# Changing a nanobody against the penicillinase repressor

The target is the penicillinase repressor from Actinomycetota.

Target sequence: MARVRGFGELEANIMDRLWNRDPETDATVRDIFDQLSVERHIAYTTVMSTMDNLHGKGWLSRERDGKAYRYRPTMTREQHSARLMLEALSGGGRSEAVLSHFVAQIDAAESADLRAALRRLARKSSRK

Starting nanobody, numbered sequentially along the chain: EVQLVESGGGLVQAGGSLRLSCVASGIDIEYSFMAWYRQPPGNERDWVATISDGRINYADSVKGRFTVSRDNAKNTLYLQMNSLEPEDTATYYCWDGFRIIWGQGTLVTVSS

Modelled complex:
């Protein structure tokens, strides 16, 4: 399983499990523990404390549902991916050169999506 | 150059209210992942609230008492803090989650 950047190993596994769910679903500590226990030896209380810490750090929101909390990410996987792309762009040398290499590798569908996103941004900027 | 500048902190009695502002330049907060954090004296920086794509999330400790809003025309993020408690005493920071940019912070002191 690939490690999610910016997180410790357990934190990354938890975030990955939450992001793999449908965007409108949430999970309890029990749900995440059950998934992780299949793959590794881990205590329920360790999962619980890690999810509580992720909430305190702003990576998870939660709502009480009876006696348990239901958690969901504050940042979508797509937003997190965009942040990583921006980090790579600002730290990776001249942005023009980095972007030239990037666009040379994307496929036609990705290129169309990128063009559409850029057109939306340009229209909003010109209205200002 | 991206800058975030917080203001509105001060001394307030328990039960009182304050409104914090964060004026952004160099980014457009409408399209950013913005958040408020706070650092109590001698402690780590704690998450308070997030606003992105019209979705707002709050930490448990502030739900129902704090409200995040933004004014896109002024490129300004707000934190309305009501029913303040001494435990809310902290330096409050504005944060842009895409570029990982912090403001300088504004001190809020809540006296009992």
């Amino acid at each position: 399983m690939a490690r999610v950047r910016g997180f410790g190993e357990l934190e990354a596994n938890i975030m990955d499990r939450l992001w793999n769910r449908d965007p409108e679903t949430d999970a309890t500590v029990r749900d995440i523990f059950d998934q992780l226990s299949v793959e590794r030896h881990i205590a329920y209380t360790t999962v619980m404390s890690t999810m509580d810490n992720l909430h305190g750090k702003g990576w998870l929101s939660r709502e009480r549902d009876g006696k348990a909390y239901r958690y969901r990410p504050t940042m979508t996987r797509e937003q997190h991916s965009a942040r990583l792309m921006l980090e790579a762009l600002s730290g990776g040398g001249r942005s023009e050169a980095v972007l030239s290499h990037f666009v040379a590798q994307i496929d036609a569908a990705e290129s169309a999506d990128l063009r559409a996103a850029l057109r939306r941004l340009a229209r909003k900027s010109s209205r200002k | 150059e991206v800058q975030l500048v917080e203001s509105g902190g001060g001394l307030v009695q328990a039960g009182g209210s304050l409104r914090l502002s964060c004026v952004a330049s160099g980014i457009d907060i409408e399209y950013s992942f913005m958040a408020w954090y706070r650092q109590p004296p001698g402690n780590e920086r704690d998450w308070v609230a997030t606003i992105s794509d019209g979705r707002i999330n709050y930490a448990d400790s502030v739900k129902g008492r704090f409200t995040v809003s933004r004014d896109n025309a002024k490129n300004t993020l707000y934190l309305q803090m009501n029913s303040l408690e001494p435990e809310d005493t902290a330096t409050y920071y504005c944060w842009d989650g895409f570029r990982i940019i912090w403001g300088q912070g504004t001190l809020v002191t809540v006296s009992s």

All structures and effects here come from computer prediction, and none is measured.

## N57F

What does N57F, in the binder's CDR2, do to binding?

Result: It enhances predicted binding. N57 hydrogen-bonds to target S61 and lies against T74. Phenylalanine gives up the hydrogen bond but stays against both residues and reaches target R72, while binder F33 gains contact with target Q79. A broad ring probably covers this strand surface better than a small amide. The mutant becomes the best design so far.

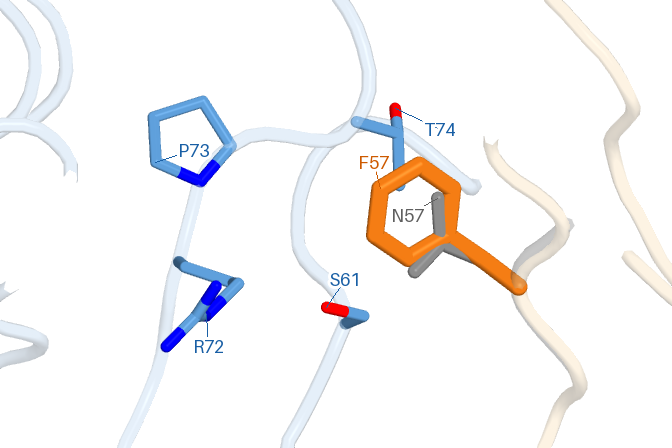
N57F beside target S61, R72, P73 and T74, with the old side chain gray, the new one orange and target residues blue. Throughout, dashed lines are the polar contacts of just the one model drawn; the text counts only contacts that most of the models share.

## G97P

Should G97P, in CDR3, be considered a gain-of-binding mutant?

Result: No, it loses a great deal of predicted binding. G97 only grazes target M75 and R83. Proline presses against both, but binder I100 shifts from target R83 to E87. The rigid ring may force the loop into a less favorable shape. G97 stays.

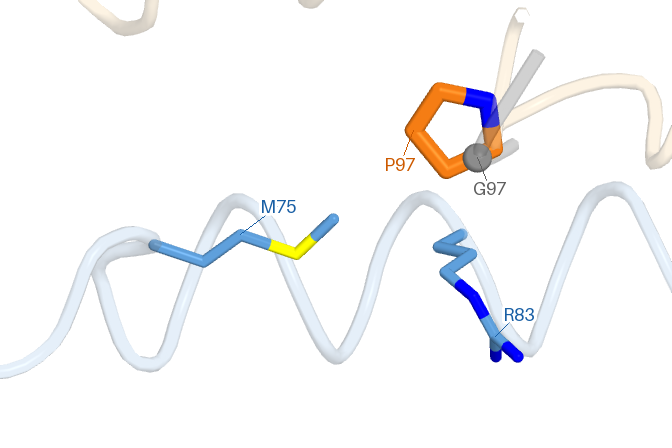
G97P with target M75 and R83.

## F98S

Briefly, how does F98S in CDR3 affect binding?

Result: It severely impairs predicted binding. F98 rests on Q79, R83 and L86 along a target helix, whereas serine only brushes the last two. Binder F33 also loses target T74 and Q79. The large ring appears both to cover the helix and to support nearby contacts, so F98 stays.

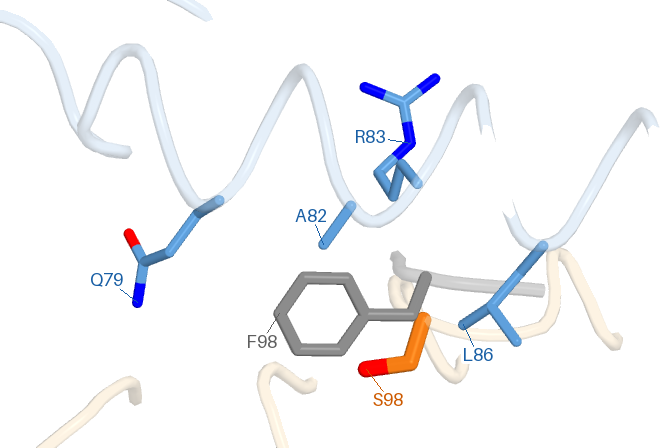
F98S with target Q79, A82, R83 and L86.

## G97F

Is G97F, in CDR3, harmful or helpful?

Result: Neither, the prediction suggests. Phenylalanine replaces glycine's faint contacts with packing against target W59, M75, Q79 and R83, while binder F33 loses target T74. There seems to be room for a ring, but the gains and the loss may cancel. The change is not kept.

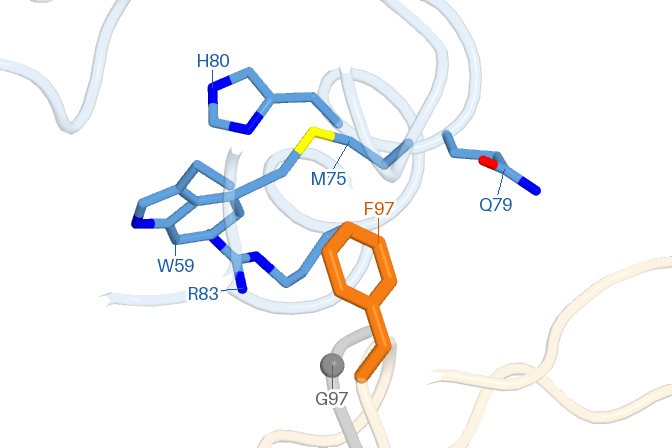
G97F with target W59, M75, Q79, H80 and R83.

## I100L

What does I100L, in CDR3, do to binding?

Result: It leaves predicted binding essentially unchanged. Isoleucine and leucine both lie against target R83. They match in size and hydrophobicity, and the different branching seems unimportant. The best design so far retains I100.

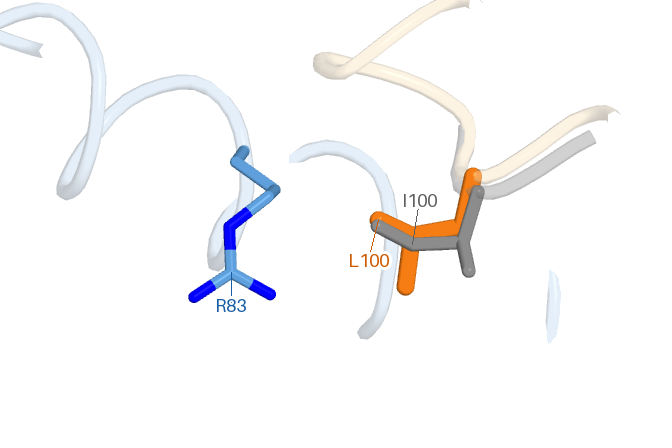
I100L with target R83.

## G97K

Does G97K, in CDR3, count as a gain-of-binding mutant?

Result: No, predicted binding falls sharply. In place of glycine's light touch on target M75 and R83, lysine hydrogen-bonds to the backbone of target G58. As with proline, binder I100 moves from target R83 to E87. That shift, or a positive charge near target K57 and R83, may outweigh the new bond. The change is dropped.

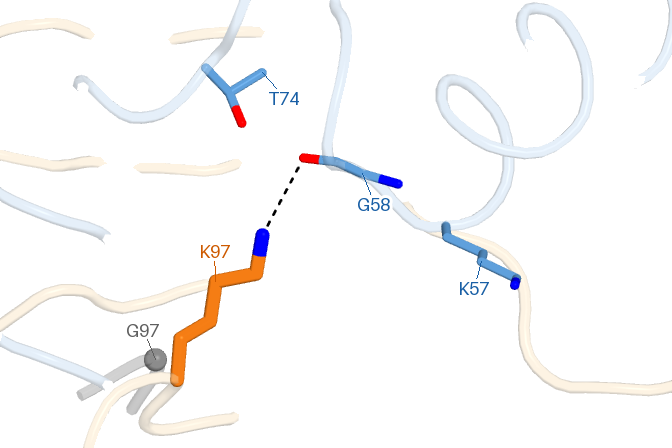
G97K with target K57, G58 and T74.

## F98H

In short, what is the effect of F98H in CDR3?

Result: It greatly weakens predicted binding. Of F98's partners on the target, Q79, R83 and L86, histidine keeps only a glancing contact with L86. Binder F33 loses target T74 and Q79, and binder F57 loses target R72. A smaller, more polar ring seems unable to stand in for F98, which stays.

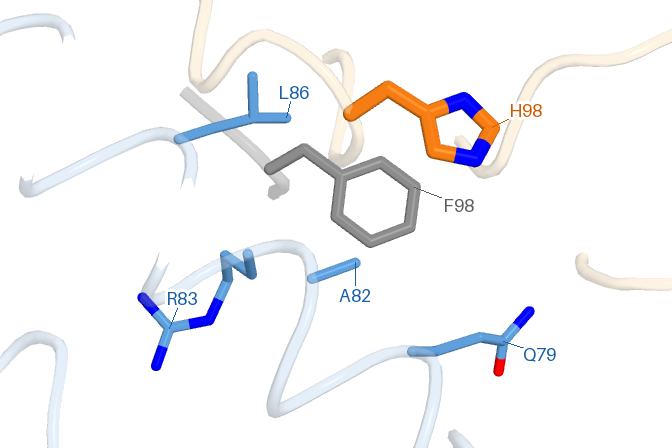
F98H with target Q79, A82, R83 and L86.

## I100D

Does I100D, in CDR3, harm or help?

Result: It helps, according to the prediction. Isoleucine lies against target R83, while aspartate only skims R83 and V4. The backbone of binder G97 now forms a hydrogen bond with target R83. Removing the hydrophobic side chain may let that arginine approach the loop, and the negative charge may suit it, although no salt bridge appears. This mutant, carrying N57F and I100D, is now the best design so far.

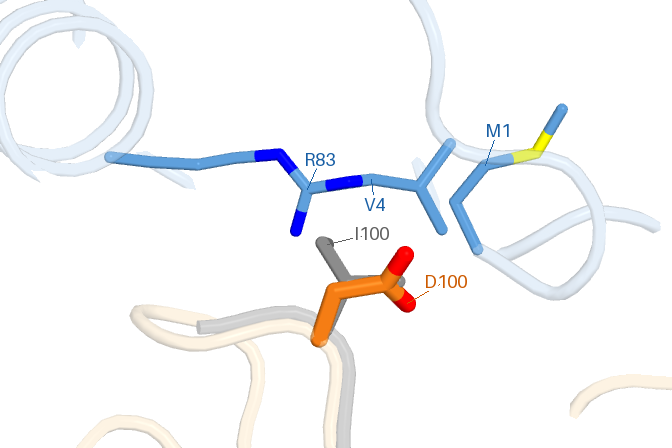
I100D with target M1, V4 and R83.

## Y58G

What does Y58G, just past binder F57 in CDR2, do to binding?

Result: Predicted binding stays about the same. Y58 just grazes target H55, and glycine makes no lasting contact. The ring apparently contributes little to the interface. The change is not carried forward.

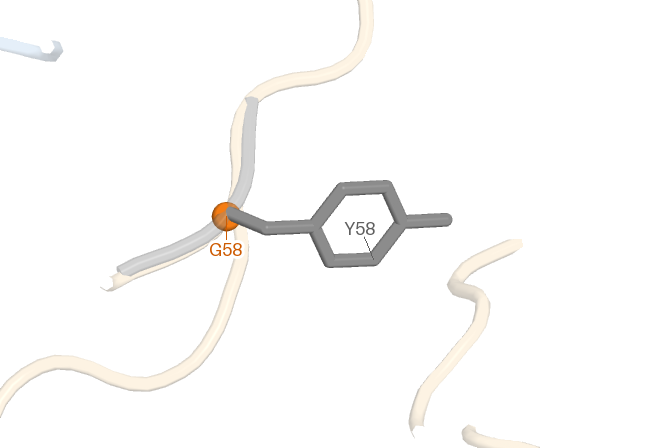
Y58G, with no target residue close enough to draw.

## G97N

Should G97N, in CDR3, be considered a gain-of-binding mutant?

Result: No, it loses predicted binding. Asparagine preserves glycine's backbone hydrogen bond to target R83, adds a side-chain bond to it and leans on target M75. However, binder R99 loses target L86. A small rearrangement of the loop may cost more than these additions bring. G97 stays.

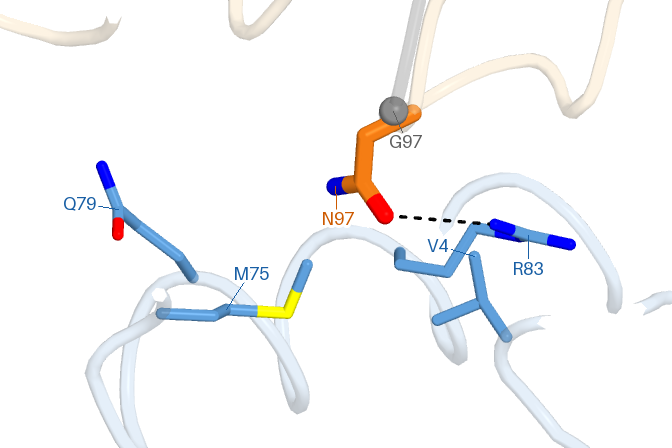
G97N with target V4, M75, Q79 and R83.

## G54D

Briefly, how does G54D in CDR2 affect binding?

Result: It has no clear predicted effect. Neither glycine nor aspartate makes steady contact with the target. Elsewhere, binder E30 forms a salt bridge with target K128 and binder Y31 meets target L121, but these contacts near the target's C-terminus seem to add little. The change is left out.

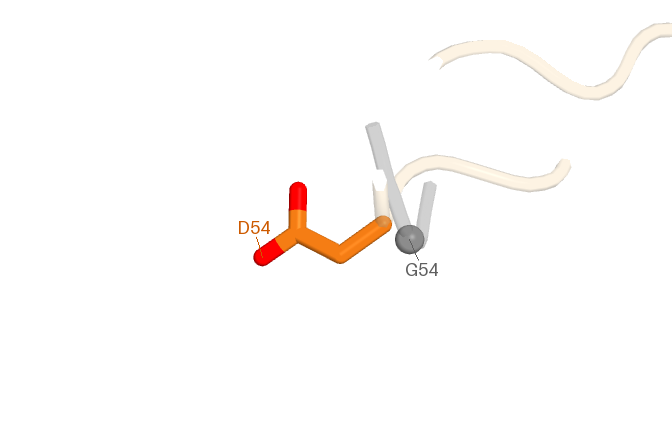
G54D, with no target residue near enough to show.

## Y58I

Is Y58I, in CDR2, harmful or helpful?

Result: Apparently neither, as modelled. Isoleucine loses tyrosine's faint contact with target H55, while binder D60 settles against target Y69. Together with Y58G, this suggests that the interface depends little on this side chain. Y58 stays.

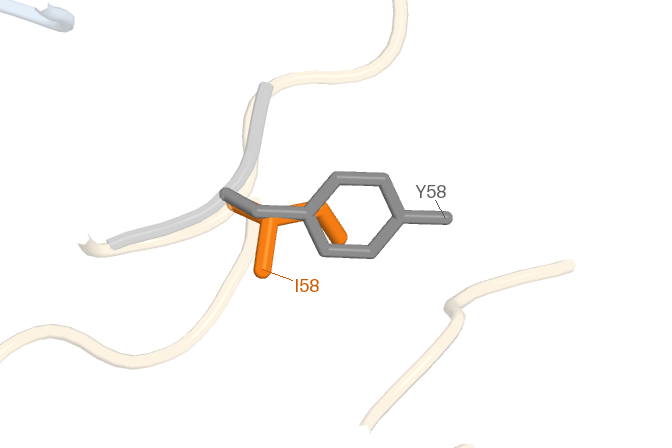
Y58I, with no target residue within drawing range.

## F98Y

What does F98Y, in CDR3, do to binding?

Result: It leaves predicted binding much as it is. F98 now covers target Q79, A82, R83 and L86, and tyrosine holds all but R83. Binder F33 moves from target T74 and Q79 to R83. Binder S52 gains a hydrogen bond to the target T74 backbone, and binder W95 meets target W59. Unlike serine or histidine, tyrosine retains the six-membered ring, which probably explains why it is tolerated. F98 is kept.

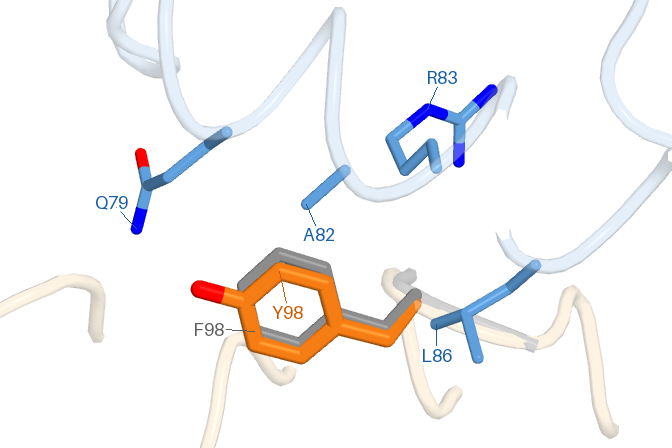
F98Y with target Q79, A82, R83 and L86.

## R99S

Is R99S, in CDR3, a gain-of-binding mutant?

Result: No, predicted binding declines. R99 lies against target L86, probably using the hydrocarbon part of its long side chain, and serine has no steady partner. Binder F33 also trades target T74 and Q79 for R83. Serine seems too short to cover the leucine, and the change is dropped.

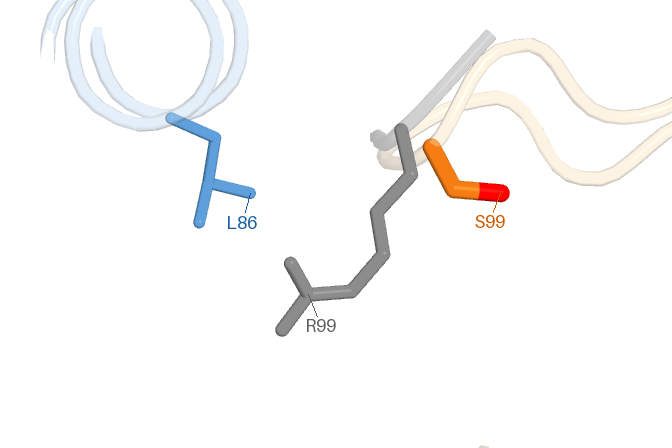
R99S with target L86.

## D28T

In short, what is the effect of D28T in CDR1?

Result: Little or none is predicted. D28 forms a salt bridge with target K128 in the starting design, but has no stable contact in the best design so far. Threonine has none either, though binder Y31 gains target L121. The charge appears dispensable, but the change offers no advantage and is not kept.

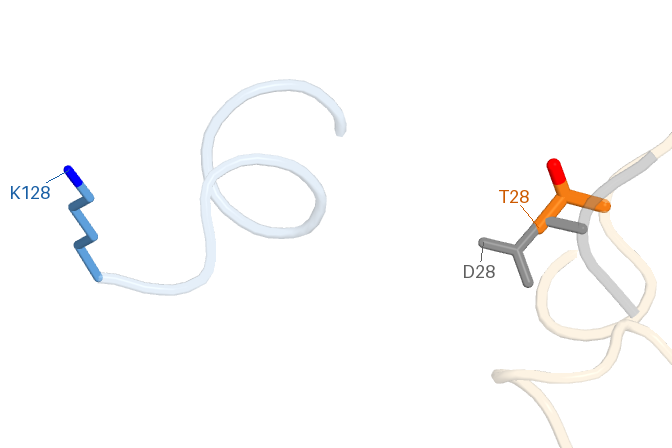
D28T with target K128.

## R99G

Does R99G, in CDR3, harm or help?

Result: It harms predicted binding. Glycine loses arginine's contact with target L86, and no other contact changes. Serine loses the same contact with a similar outcome, which supports the inference that reaching L86 matters. R99 stays.

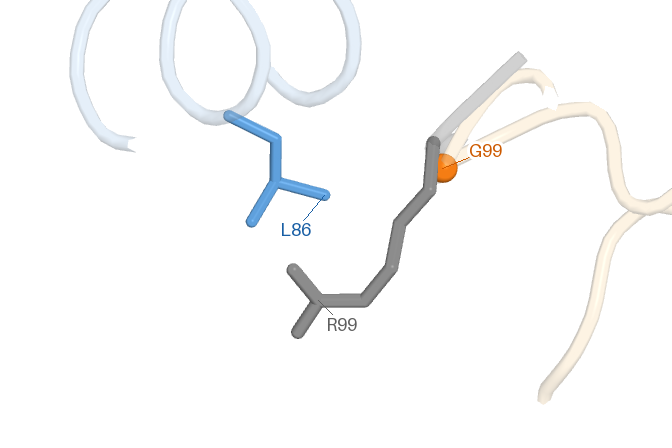
R99G with target L86.

## The final design

The best design overall carries N57F and I100D. It is predicted to bind far better than the starting nanobody, and its interface is modelled with confidence.

Final sequence: EVQLVESGGGLVQAGGSLRLSCVASGIDIEYSFMAWYRQPPGNERDWVATISDGRIFYADSVKGRFTVSRDNAKNTLYLQMNSLEPEDTATYYCWDGFRDIWGQGTLVTVSS

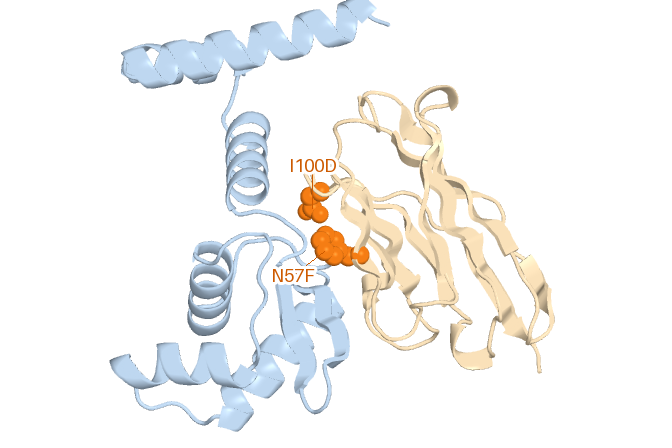
The final complex, with the target pale blue, the binder pale orange and the side chains changed from the start as orange spheres.

## What this target wants from a binder

The predictions favor aromatic side chains at two sites. Binder F57 covers target S61, R72 and T74, and binder F98 covers the helix face formed by target Q79, A82, R83 and L86. Tyrosine also serves at position 98, but serine and histidine are best avoided.

Around that helix, they favor a long side chain such as arginine at binder position 99 to reach target L86, and aspartate over isoleucine or leucine at 100. Glycine suits position 97, where its backbone bonds to target R83. Phenylalanine is tolerated there alongside I100, while asparagine and especially proline or lysine are disfavored. Added contacts alone do not ensure better predicted binding.

The rest of the modelled interface is untested by changes. Binder Y31 meets target K124, and binder F33 and S52 engage the patch of target T74, M75 and Q79. In the framework, binder Y37 and W47 lie along target H55 to G58, while binder D60 and K63 form salt bridges with target R62 and E63. Binder positions 28, 54 and 58 make little difference with the residues tried, so the predictions favor concentrating on position 57 and CDR3.